# An antibody Fv against a MarR family transcriptional regulator from Ktedonobacter

Target: MTNRQQEILEALRSKRNWTTSTFAKHLGISVAAVSKMFSRLEGQGKIQRIIDPHDRRARVIRVIQE

Starting Fv, numbered sequentially along each chain: VH: QVQLVQSGAEVKKPGASVKVSCKASGYTFTHSVMNWVRQATGQGLEWMGGMVIIVDVKGYAQKFQGRVTMTTNTAISTAYMELSSLRSEDTAVYYCVRKPLRLFSKSDSDWFAPWGQGTLVTVSS VL: QSVLTQPPSASGTPGQRVTISCSGSSSNIGSYDVSWYQQLPGTAPKLLIYSNNKRPSGVPDRFSGSKSGTSASLAIGGLQSEDEADYYCAALDDNETLATVFGGGTRLTVL

Computed backbone of the complex, before any changes:
């Protein structure tokens, strides 16, 4: 686990309702790039995509505690 | 001062590989996307691929998929682009180009710059 | 074929205002900011406009950019002989990871 990934995880913790689209705008990169980033982090057990309890059509990011 | 300095020109035979280096200075290397763009003589700019360095996320243009590999050595702030199975139509100037990640930009100067000086790769039979 | 469509050439006389168009789609210009690059003969491209309409330090204010829908435009007011160059628009694109798509370039001639 590299020190550089911690800065991305800290950014994800800064809000409760990041989506692929909103985080792409925050970083200034494409939605496809963030989707791949989230899939990689999820495969590493660092984040989880969950259904937003307030909007069942939306998925939000949860950073997993270690 | 933000600067990208590329390795020198190369002459290659068809079927060989080339690896171009791009050393960055004046900014935090991991806080950017590094792109590679080439330009054949008298032609336009062609995006080859890019890398979000902080999370090691890569994307390659479909045209180069399977022939291009982009890597970094973060300890020396250097990016590399390797193109294999070279053909005469790969003769071009190859540029590295930085784009800061907006998250780490503290001003409205979030911009696709600088460009490296370019590396001429000539593929001759 | 370039993904973004630019006219292949443009021309003007010193002092005129010229515009260069850039046409894309919802997957690129419609979703992402546009940047413009100037390339003088024999040199690397140089950033001219970023975030649709912003100039980096050192770019004269006679260069301006705009975006509407899936199209963008570069305007050069007070045209000077040193503006003779190739101009490229660029934007991110959703079709590939990290893709940056370029226009085919516009060669500007100052008459």
């Amino acid at each position: 686990m590299t020190n550089r990934q911690q800065e991305i995880l800290e950014a994800l913790r800064s809000k409760r309702n990041w989506t692929t689209s909103t985080f792409a705008k925050h970083l200034g990169i494409s939605v496809a790039a963030v989707s791949k980033m989230f899939s990689r982090l999820e495969g590493q057990g660092k984040i989880q995509r969950i259904i937003d309890p307030h909007d069942r059509r939306a998925r939000v990011i949860r950073v997993i505690q270690e | 001062q933000v600067q990208l300095v590329q390795s020198g020109a190369e002459v290659k035979k068809p079927g060989a590989s080339v690896k171009v280096s791009c050393k960055a200075s004046g900014y935090t290397f991991t806080h950017s996307v590094m792109n590679w763009v080439r330009q054949a003589t008298g032609q336009g700019l062609e995006w080859m691929g890019g890398m979000v360095i902080i999370v090691d996320v890569k994307g390659y243009a479909q045209k180069f998929q399977g022939r291009v590999t982009m890597t970094t050595n973060t300890a020396i702030s250097t990016a590399y682009m390797e193109l294999s199975s070279l053909r005469s139509e790969d003769t071009a100037v190859y540029y590295c180009v930085r784009k800061p990640l907006r998250l780490f930009s503290k001003s409205d100067s979030d911009w696709f710059a600088p460009w490296g000086q370019g590396t001429l790769v000539t593929v001759s039979s | 074929q370039s993904v973004l469509t630019q006219p292949p050439s443009a021309s003007g006389t010193p002092g005129q205002r010229v515009t260069i168009s850039c046409s894309g789609s919802s997957s690129n210009i419609g979703s992402y900011d546009v940047s413009w690059y100037q390339q003088l003969p024999g040199t690397a491209p140089k950033l001219l406009i970023y975030s649709n309409n912003k100039r980096p330090s050192g770019v004269p204010d006679r260069f301006s950019g705009s975006k509407s829908g899936t199209s963008a435009s570069l305007a050069i007011g007070g045209l000077q002989s040193e503006d003779e160059a190739d101009y490229y628009c660029a934007a991110l694109d959703d079709n590939e990871t990290l893709a940056t798509v370029f226009g085919g370039g516009t060669r500007l001639t100052v008459l």

The structures here were modeled, so every effect on binding is a prediction rather than a measurement.

## From the target's first helix to K36

Trial 1 made heavy T30W in CDR-H1, where threonine rested against target R4. We'd expect binding on par with the reference, the best design so far, which was then the starting Fv. Tryptophan kept the R4 contact and hydrogen-bonded to target E7, while heavy V55 lost its packing on target I8. Gains and losses may have canceled, and T30 stayed.

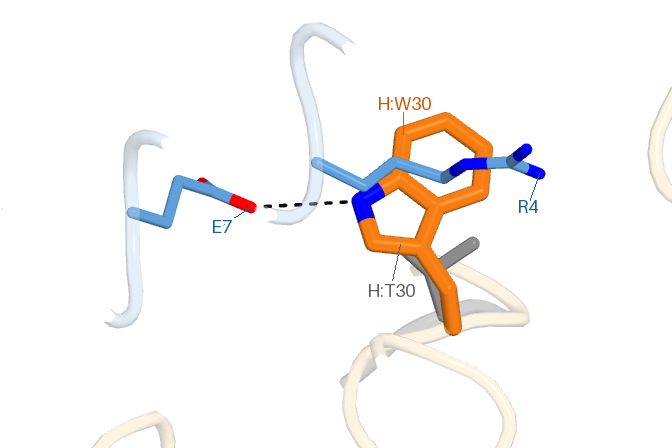
Heavy T30W beside target R4 and E7, with the old side chain gray, the new one orange and target residues blue. The close-ups each come from a single predicted structure, whose polar contacts are dashed; the text goes by what most predictions agree on, which may be fewer bonds.

Trial 2 paired heavy L101I in CDR-H3 with light E96Y in CDR-L3. The leucine had grazed target L27 and I29, and the glutamate target S30 and A32. The computed effect on binding was negative, and the pair was dropped. No reliable pose emerged, leaving the cause unclear.

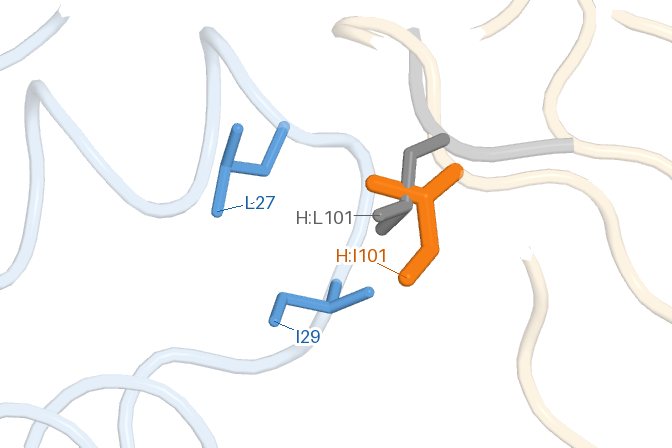
Heavy L101I near target L27 and I29.

Trial 3 made heavy K58W in CDR-H2, at a residue with a backbone hydrogen bond to target K36. The predicted grip neither tightened nor loosened, so lysine stayed. Tryptophan kept that bond and added nothing, suggesting that the contact depended little on the side chain.

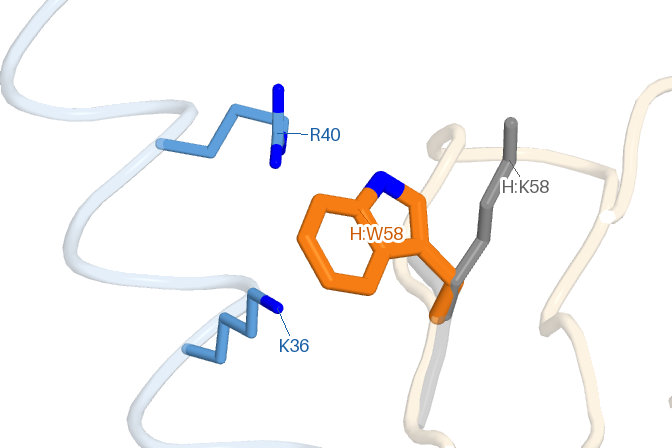
Heavy K58W with target K36 and R40.

Trial 4 made light Y32L in CDR-L1. The tyrosine had lain against target S30 and hydrogen-bonded to the backbone of V31. The variant was predicted to attach less firmly and was discarded. Its placement was uncertain, but leucine has neither tyrosine's reach nor its hydroxyl, and either could have mattered.

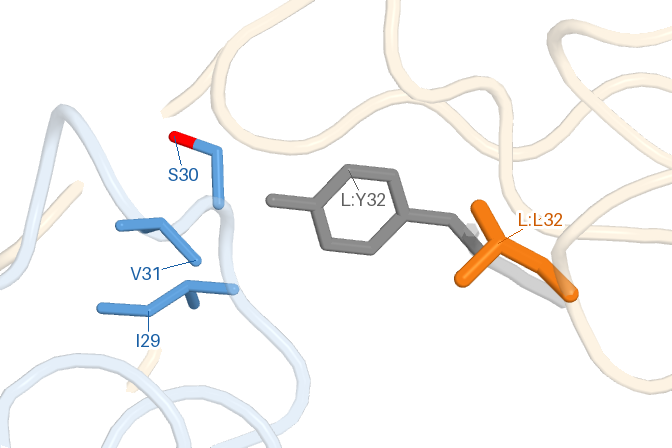
Light Y32L near target I29, S30 and V31.

Trial 5 made heavy H31R in CDR-H1, replacing a histidine hydrogen-bonded to target E7. Expected binding matched the reference, which was retained. Arginine formed a salt bridge with E7, and CDR-H3 traded some contacts along target H26 to I29. An exposed charge pair may be worth little more than the hydrogen bond it replaces.

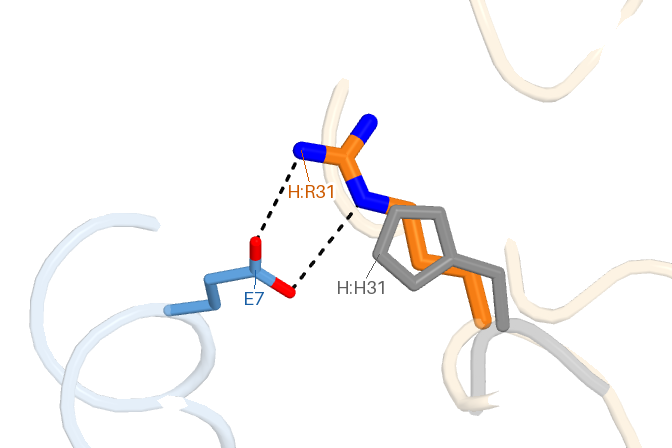
Heavy H31R beside target E7.

Trial 6 combined heavy L103F with light L98K. Heavy L103 had nestled against target A11, H26 and L27, while light L98 touched A33 and made a backbone hydrogen bond to S30. The calculation came out negative for binding, and neither was kept. The complex could not be modeled with confidence. Either the bulkier ring or a charge beside A33 might have been responsible.

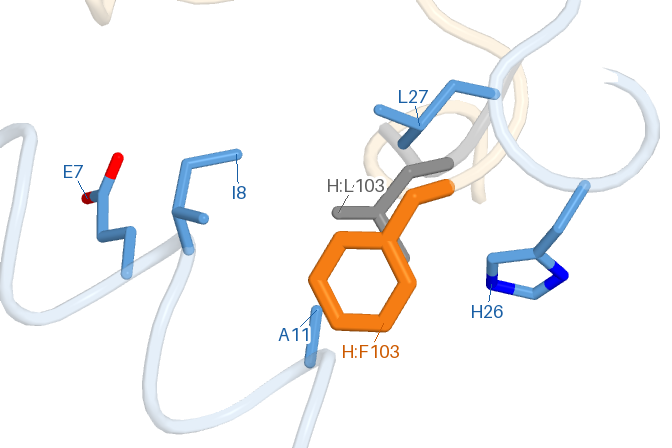
Heavy L103F among target E7, I8, A11, H26 and L27.

Trial 7 returned to the tyrosine at target S30 and V31 with light Y32F. The modeled grip loosened, and tyrosine stayed. Again there was no dependable pose. Since phenylalanine retains the ring, this result and Y32L together pointed to the hydroxyl, the likely partner of the V31 backbone.

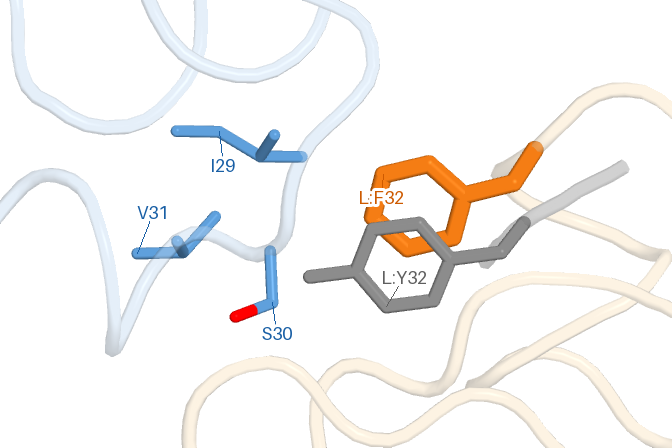
Light Y32F near target I29, S30 and V31.

## CDR-H2 and the neighboring heavy loops

Trial 8 combined heavy V57M and K58D. The valine had packed against target K36 and M37, and the lysine made the backbone bond to K36. The variant was predicted to attach more firmly and became the reference. Methionine spread across target A33, K36, M37 and R40, and aspartate preserved the backbone bond, although heavy V55 lost I8 and light L98 lost its bond to S30. A long, flexible side chain plausibly suited this helix face, and an acid could complement K36 and R40. Neither mutation was tested alone.

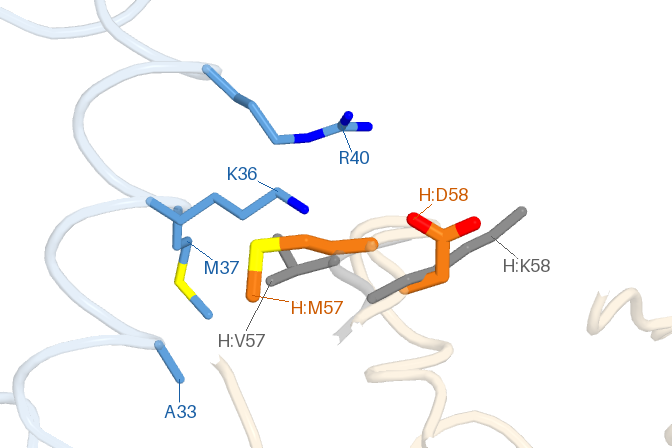
Heavy V57M and K58D against target A33, K36, M37 and R40.

Trial 9 paired heavy V33Q with heavy I54D. V33 had only brushed target I29, whereas I54 pressed against R4, E7 and I8. We'd expect far weaker binding than the reference's, and the pair was dropped. No trustworthy pose was obtained. Placing an acid against nonpolar I8 and acidic E7 was a plausible cause, though the glutamine may have contributed.

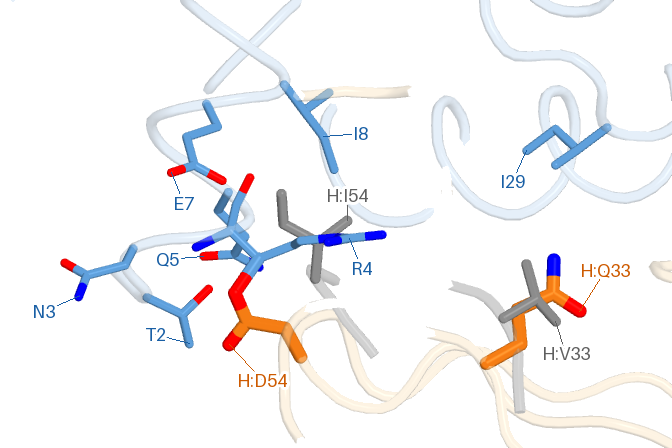
Heavy I54D and V33Q with target T2 to Q5, E7, I8 and I29.

Trial 10 combined heavy M57K with heavy R102Y. M57 had covered the helix from target A33 to R40, and R102 lay on L27, bonded backbone to backbone. The computed effect on binding was strongly negative, so neither was kept. The variant had no settled pose. Lysine might have been repelled by K36 and R40, but its effect could not be separated from the tyrosine's.

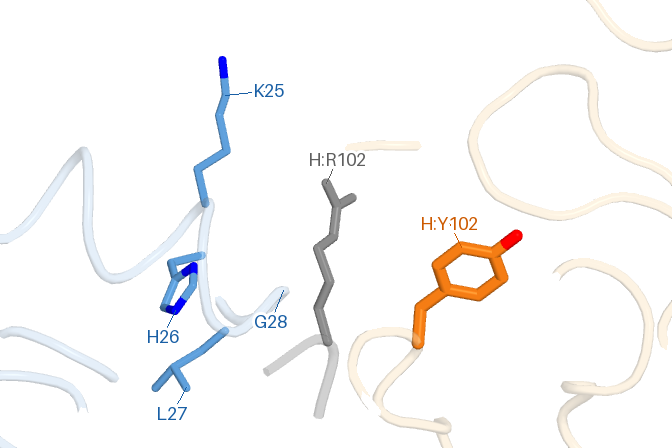
Heavy R102Y, overlaid on the earlier design's pose, near target K25, H26, L27 and G28.

## Around target E7, A32 and M37

Trial 11 made heavy F104L in CDR-H3, where the ring had rested on target E7. The predicted grip loosened, and phenylalanine stayed. Leucine only skimmed E7, I8 and A11, probably because it was too small to lie against the helix as the ring had. New packing between heavy L101 and target L27 did not compensate.

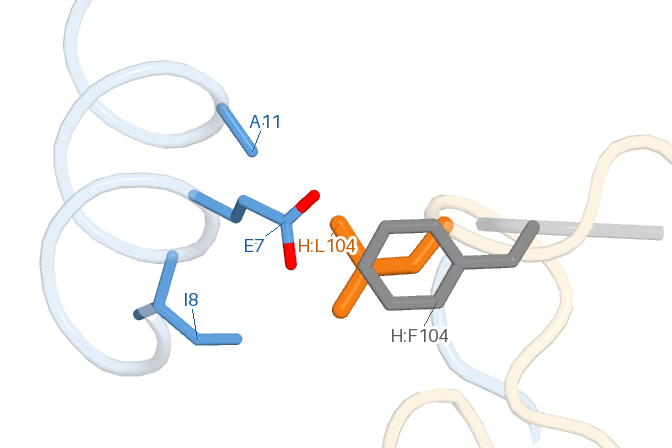
Heavy F104L beside target E7, I8 and A11.

Trial 12 repeated heavy T30W, now alongside M57 and D58, with the threonine only just reaching target R4. This variant was expected to attach more firmly and became the reference. Tryptophan packed on R4 and hydrogen-bonded to E7, while heavy I53 lost its backbone bond to R4. Trial 1 had shown the same tryptophan contacts without a gain. Perhaps there was more to gain now that threonine contributed so little, and the V55 contact with I8 was already gone.

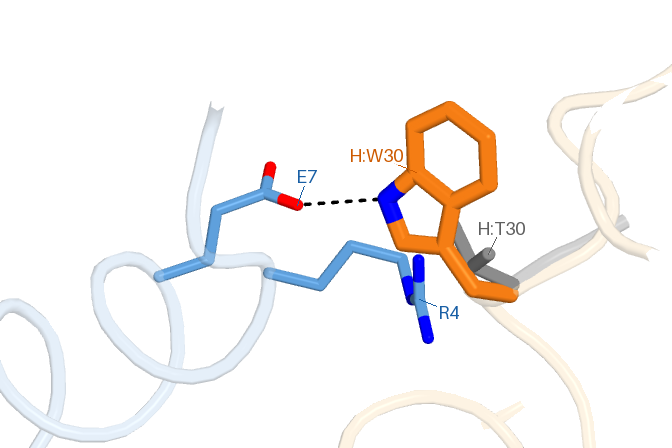
Heavy T30W beside target R4 and E7.

Trial 13 made light D94N in CDR-L3, at a residue in glancing contact with target S30, V31 and A32. We'd expect about the same binding as the reference's, so aspartate stayed. Asparagine brushed only A32, and the charge at this peripheral position apparently mattered little.

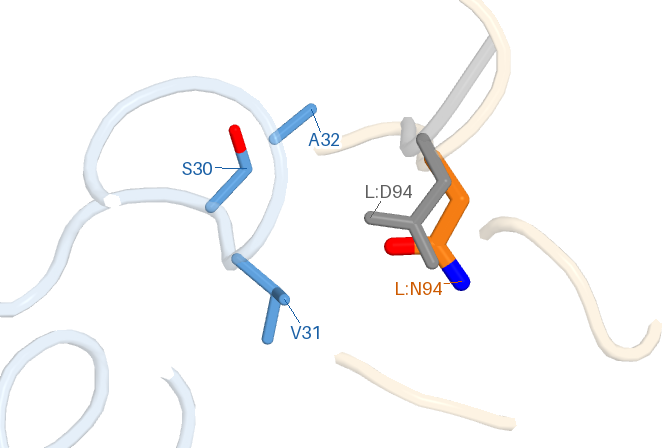
Light D94N near target S30, V31 and A32.

Trial 14 made heavy V52L in CDR-H2, where valine had scarcely reached target M37. The computed effect on binding was positive, and leucine joined the reference. It lightly touched I29 as well as M37, and heavy I53 regained its backbone bond to R4. The longer side chain may have filled a nonpolar gap and settled the loop, though such faint contacts did not fully explain the gain.

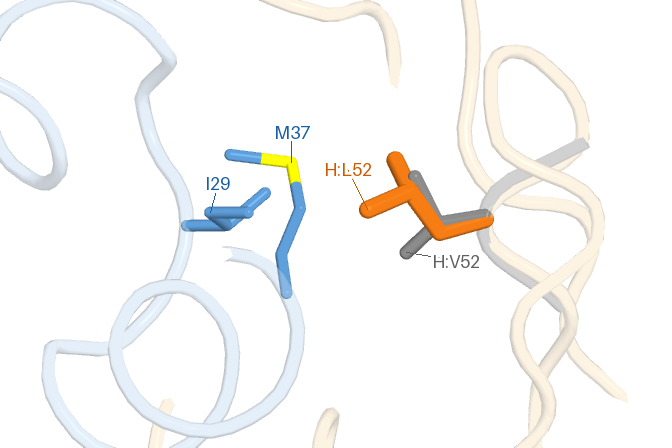
Heavy V52L near target I29 and M37.

## The R40 helix and the L27 patch

Trial 15 made heavy V55Y. The valine had sat on target M37 and made a backbone hydrogen bond to R40. The modeled grip loosened sharply, and valine stayed. Tyrosine reached Q5, M37, R40 and L41, but its own bond to R40 disappeared, as did the backbone bonds of heavy D56 to R40 and heavy D58 to K36. The ring probably pushed CDR-H2 out of register with the helix.

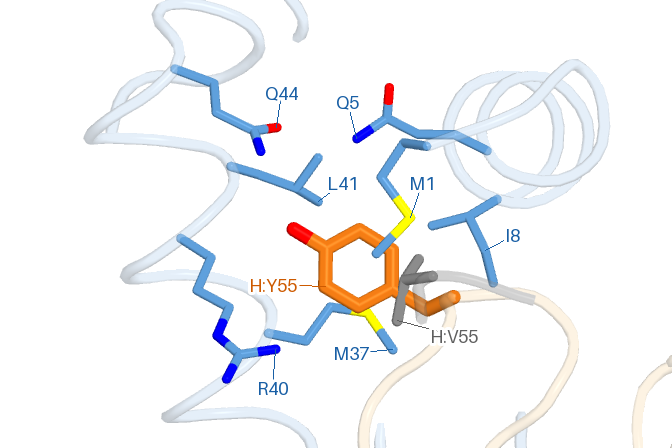
Heavy V55Y among target M1, Q5, I8, M37, R40, L41 and Q44.

Trial 16 paired heavy L101S with light D94F. The leucine had been in loose contact with target L27 and I29, and the aspartate with S30 to A32. The variant was predicted to attach much less firmly and was discarded. Serine bonded to the H26 backbone and packed on L27, heavy L103 reached target W18 and F23, and the new phenylalanine made little contact. Meanwhile heavy D56 and D58 lost their backbone bonds, and M57 lost R40. The Fv may have shifted toward CDR-H3 at the expense of CDR-H2, through either mutation.

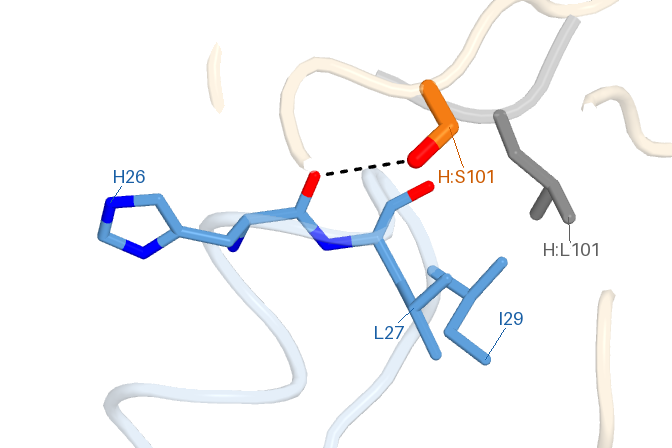
Heavy L101S near target H26, L27 and I29.

Trial 17 combined heavy M57F and D58K, replacing the methionine spread over target A33, K36, M37 and R40 and the aspartate bonded to K36. We'd expect far weaker binding than the reference's, and the pair was dropped. Phenylalanine touched only K36, and lysine made no lasting contact. Lysine had supported the backbone bond in the starting Fv, so the rigid ring was the likelier disruption, though this was not isolated.

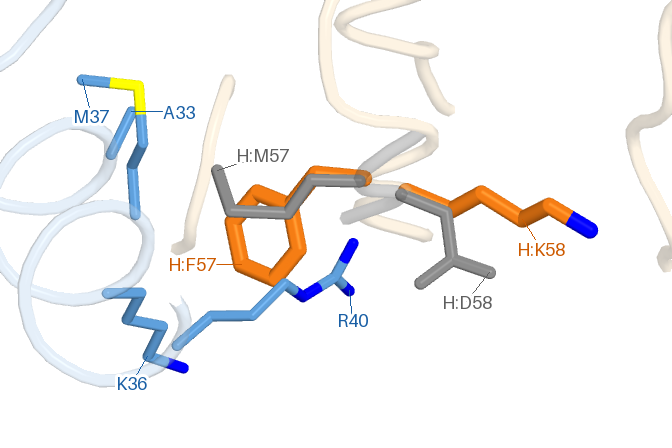
Heavy M57F and D58K against target A33, K36, M37 and R40.

## The resulting Fv

The best design came from trial 14 and carried heavy T30W, V52L, V57M and K58D. It was predicted to bind far better than the starting Fv, with a confidently modeled interface.

Final sequence: VH: QVQLVQSGAEVKKPGASVKVSCKASGYTFWHSVMNWVRQATGQGLEWMGGMLIIVDMDGYAQKFQGRVTMTTNTAISTAYMELSSLRSEDTAVYYCVRKPLRLFSKSDSDWFAPWGQGTLVTVSS VL: QSVLTQPPSASGTPGQRVTISCSGSSSNIGSYDVSWYQQLPGTAPKLLIYSNNKRPSGVPDRFSGSKSGTSASLAIGGLQSEDEADYYCAALDDNETLATVFGGGTRLTVL

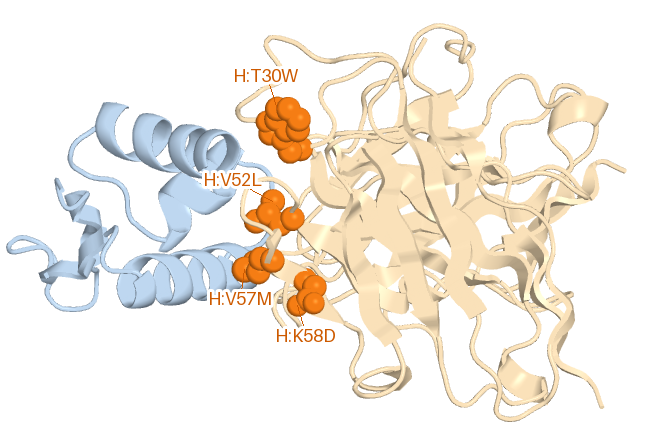
The whole final complex, with the target pale blue, the binder pale orange and side chains that differ from the start as orange spheres.

## What the target wants from a binder

The predictions favored a CDR-H2 that kept its backbone hydrogen bonds to target K36 and R40. That meant compact valine at heavy 55, leucine at heavy 52, and flexible methionine at heavy 57 paired with aspartate at 58. On the target's first helix, they favored nonpolar isoleucine at heavy 54, phenylalanine at heavy 104, a hydrogen-bond donor to E7 at heavy 31, and tryptophan at heavy 30 once M57 and D58 were present. Target K25 to V31 was held by heavy R102 and L103 and by light Y32, whose hydroxyl appeared important.

They disfavored tyrosine at heavy 55, leucine at heavy 104, and leucine or phenylalanine at light 32. Aspartate at heavy 54, lysine or phenylalanine at heavy 57, and changes at heavy 101 to 103 also fared poorly, though only ever in pairs. New contacts did not make up for losing the backbone bonds to K36 and R40.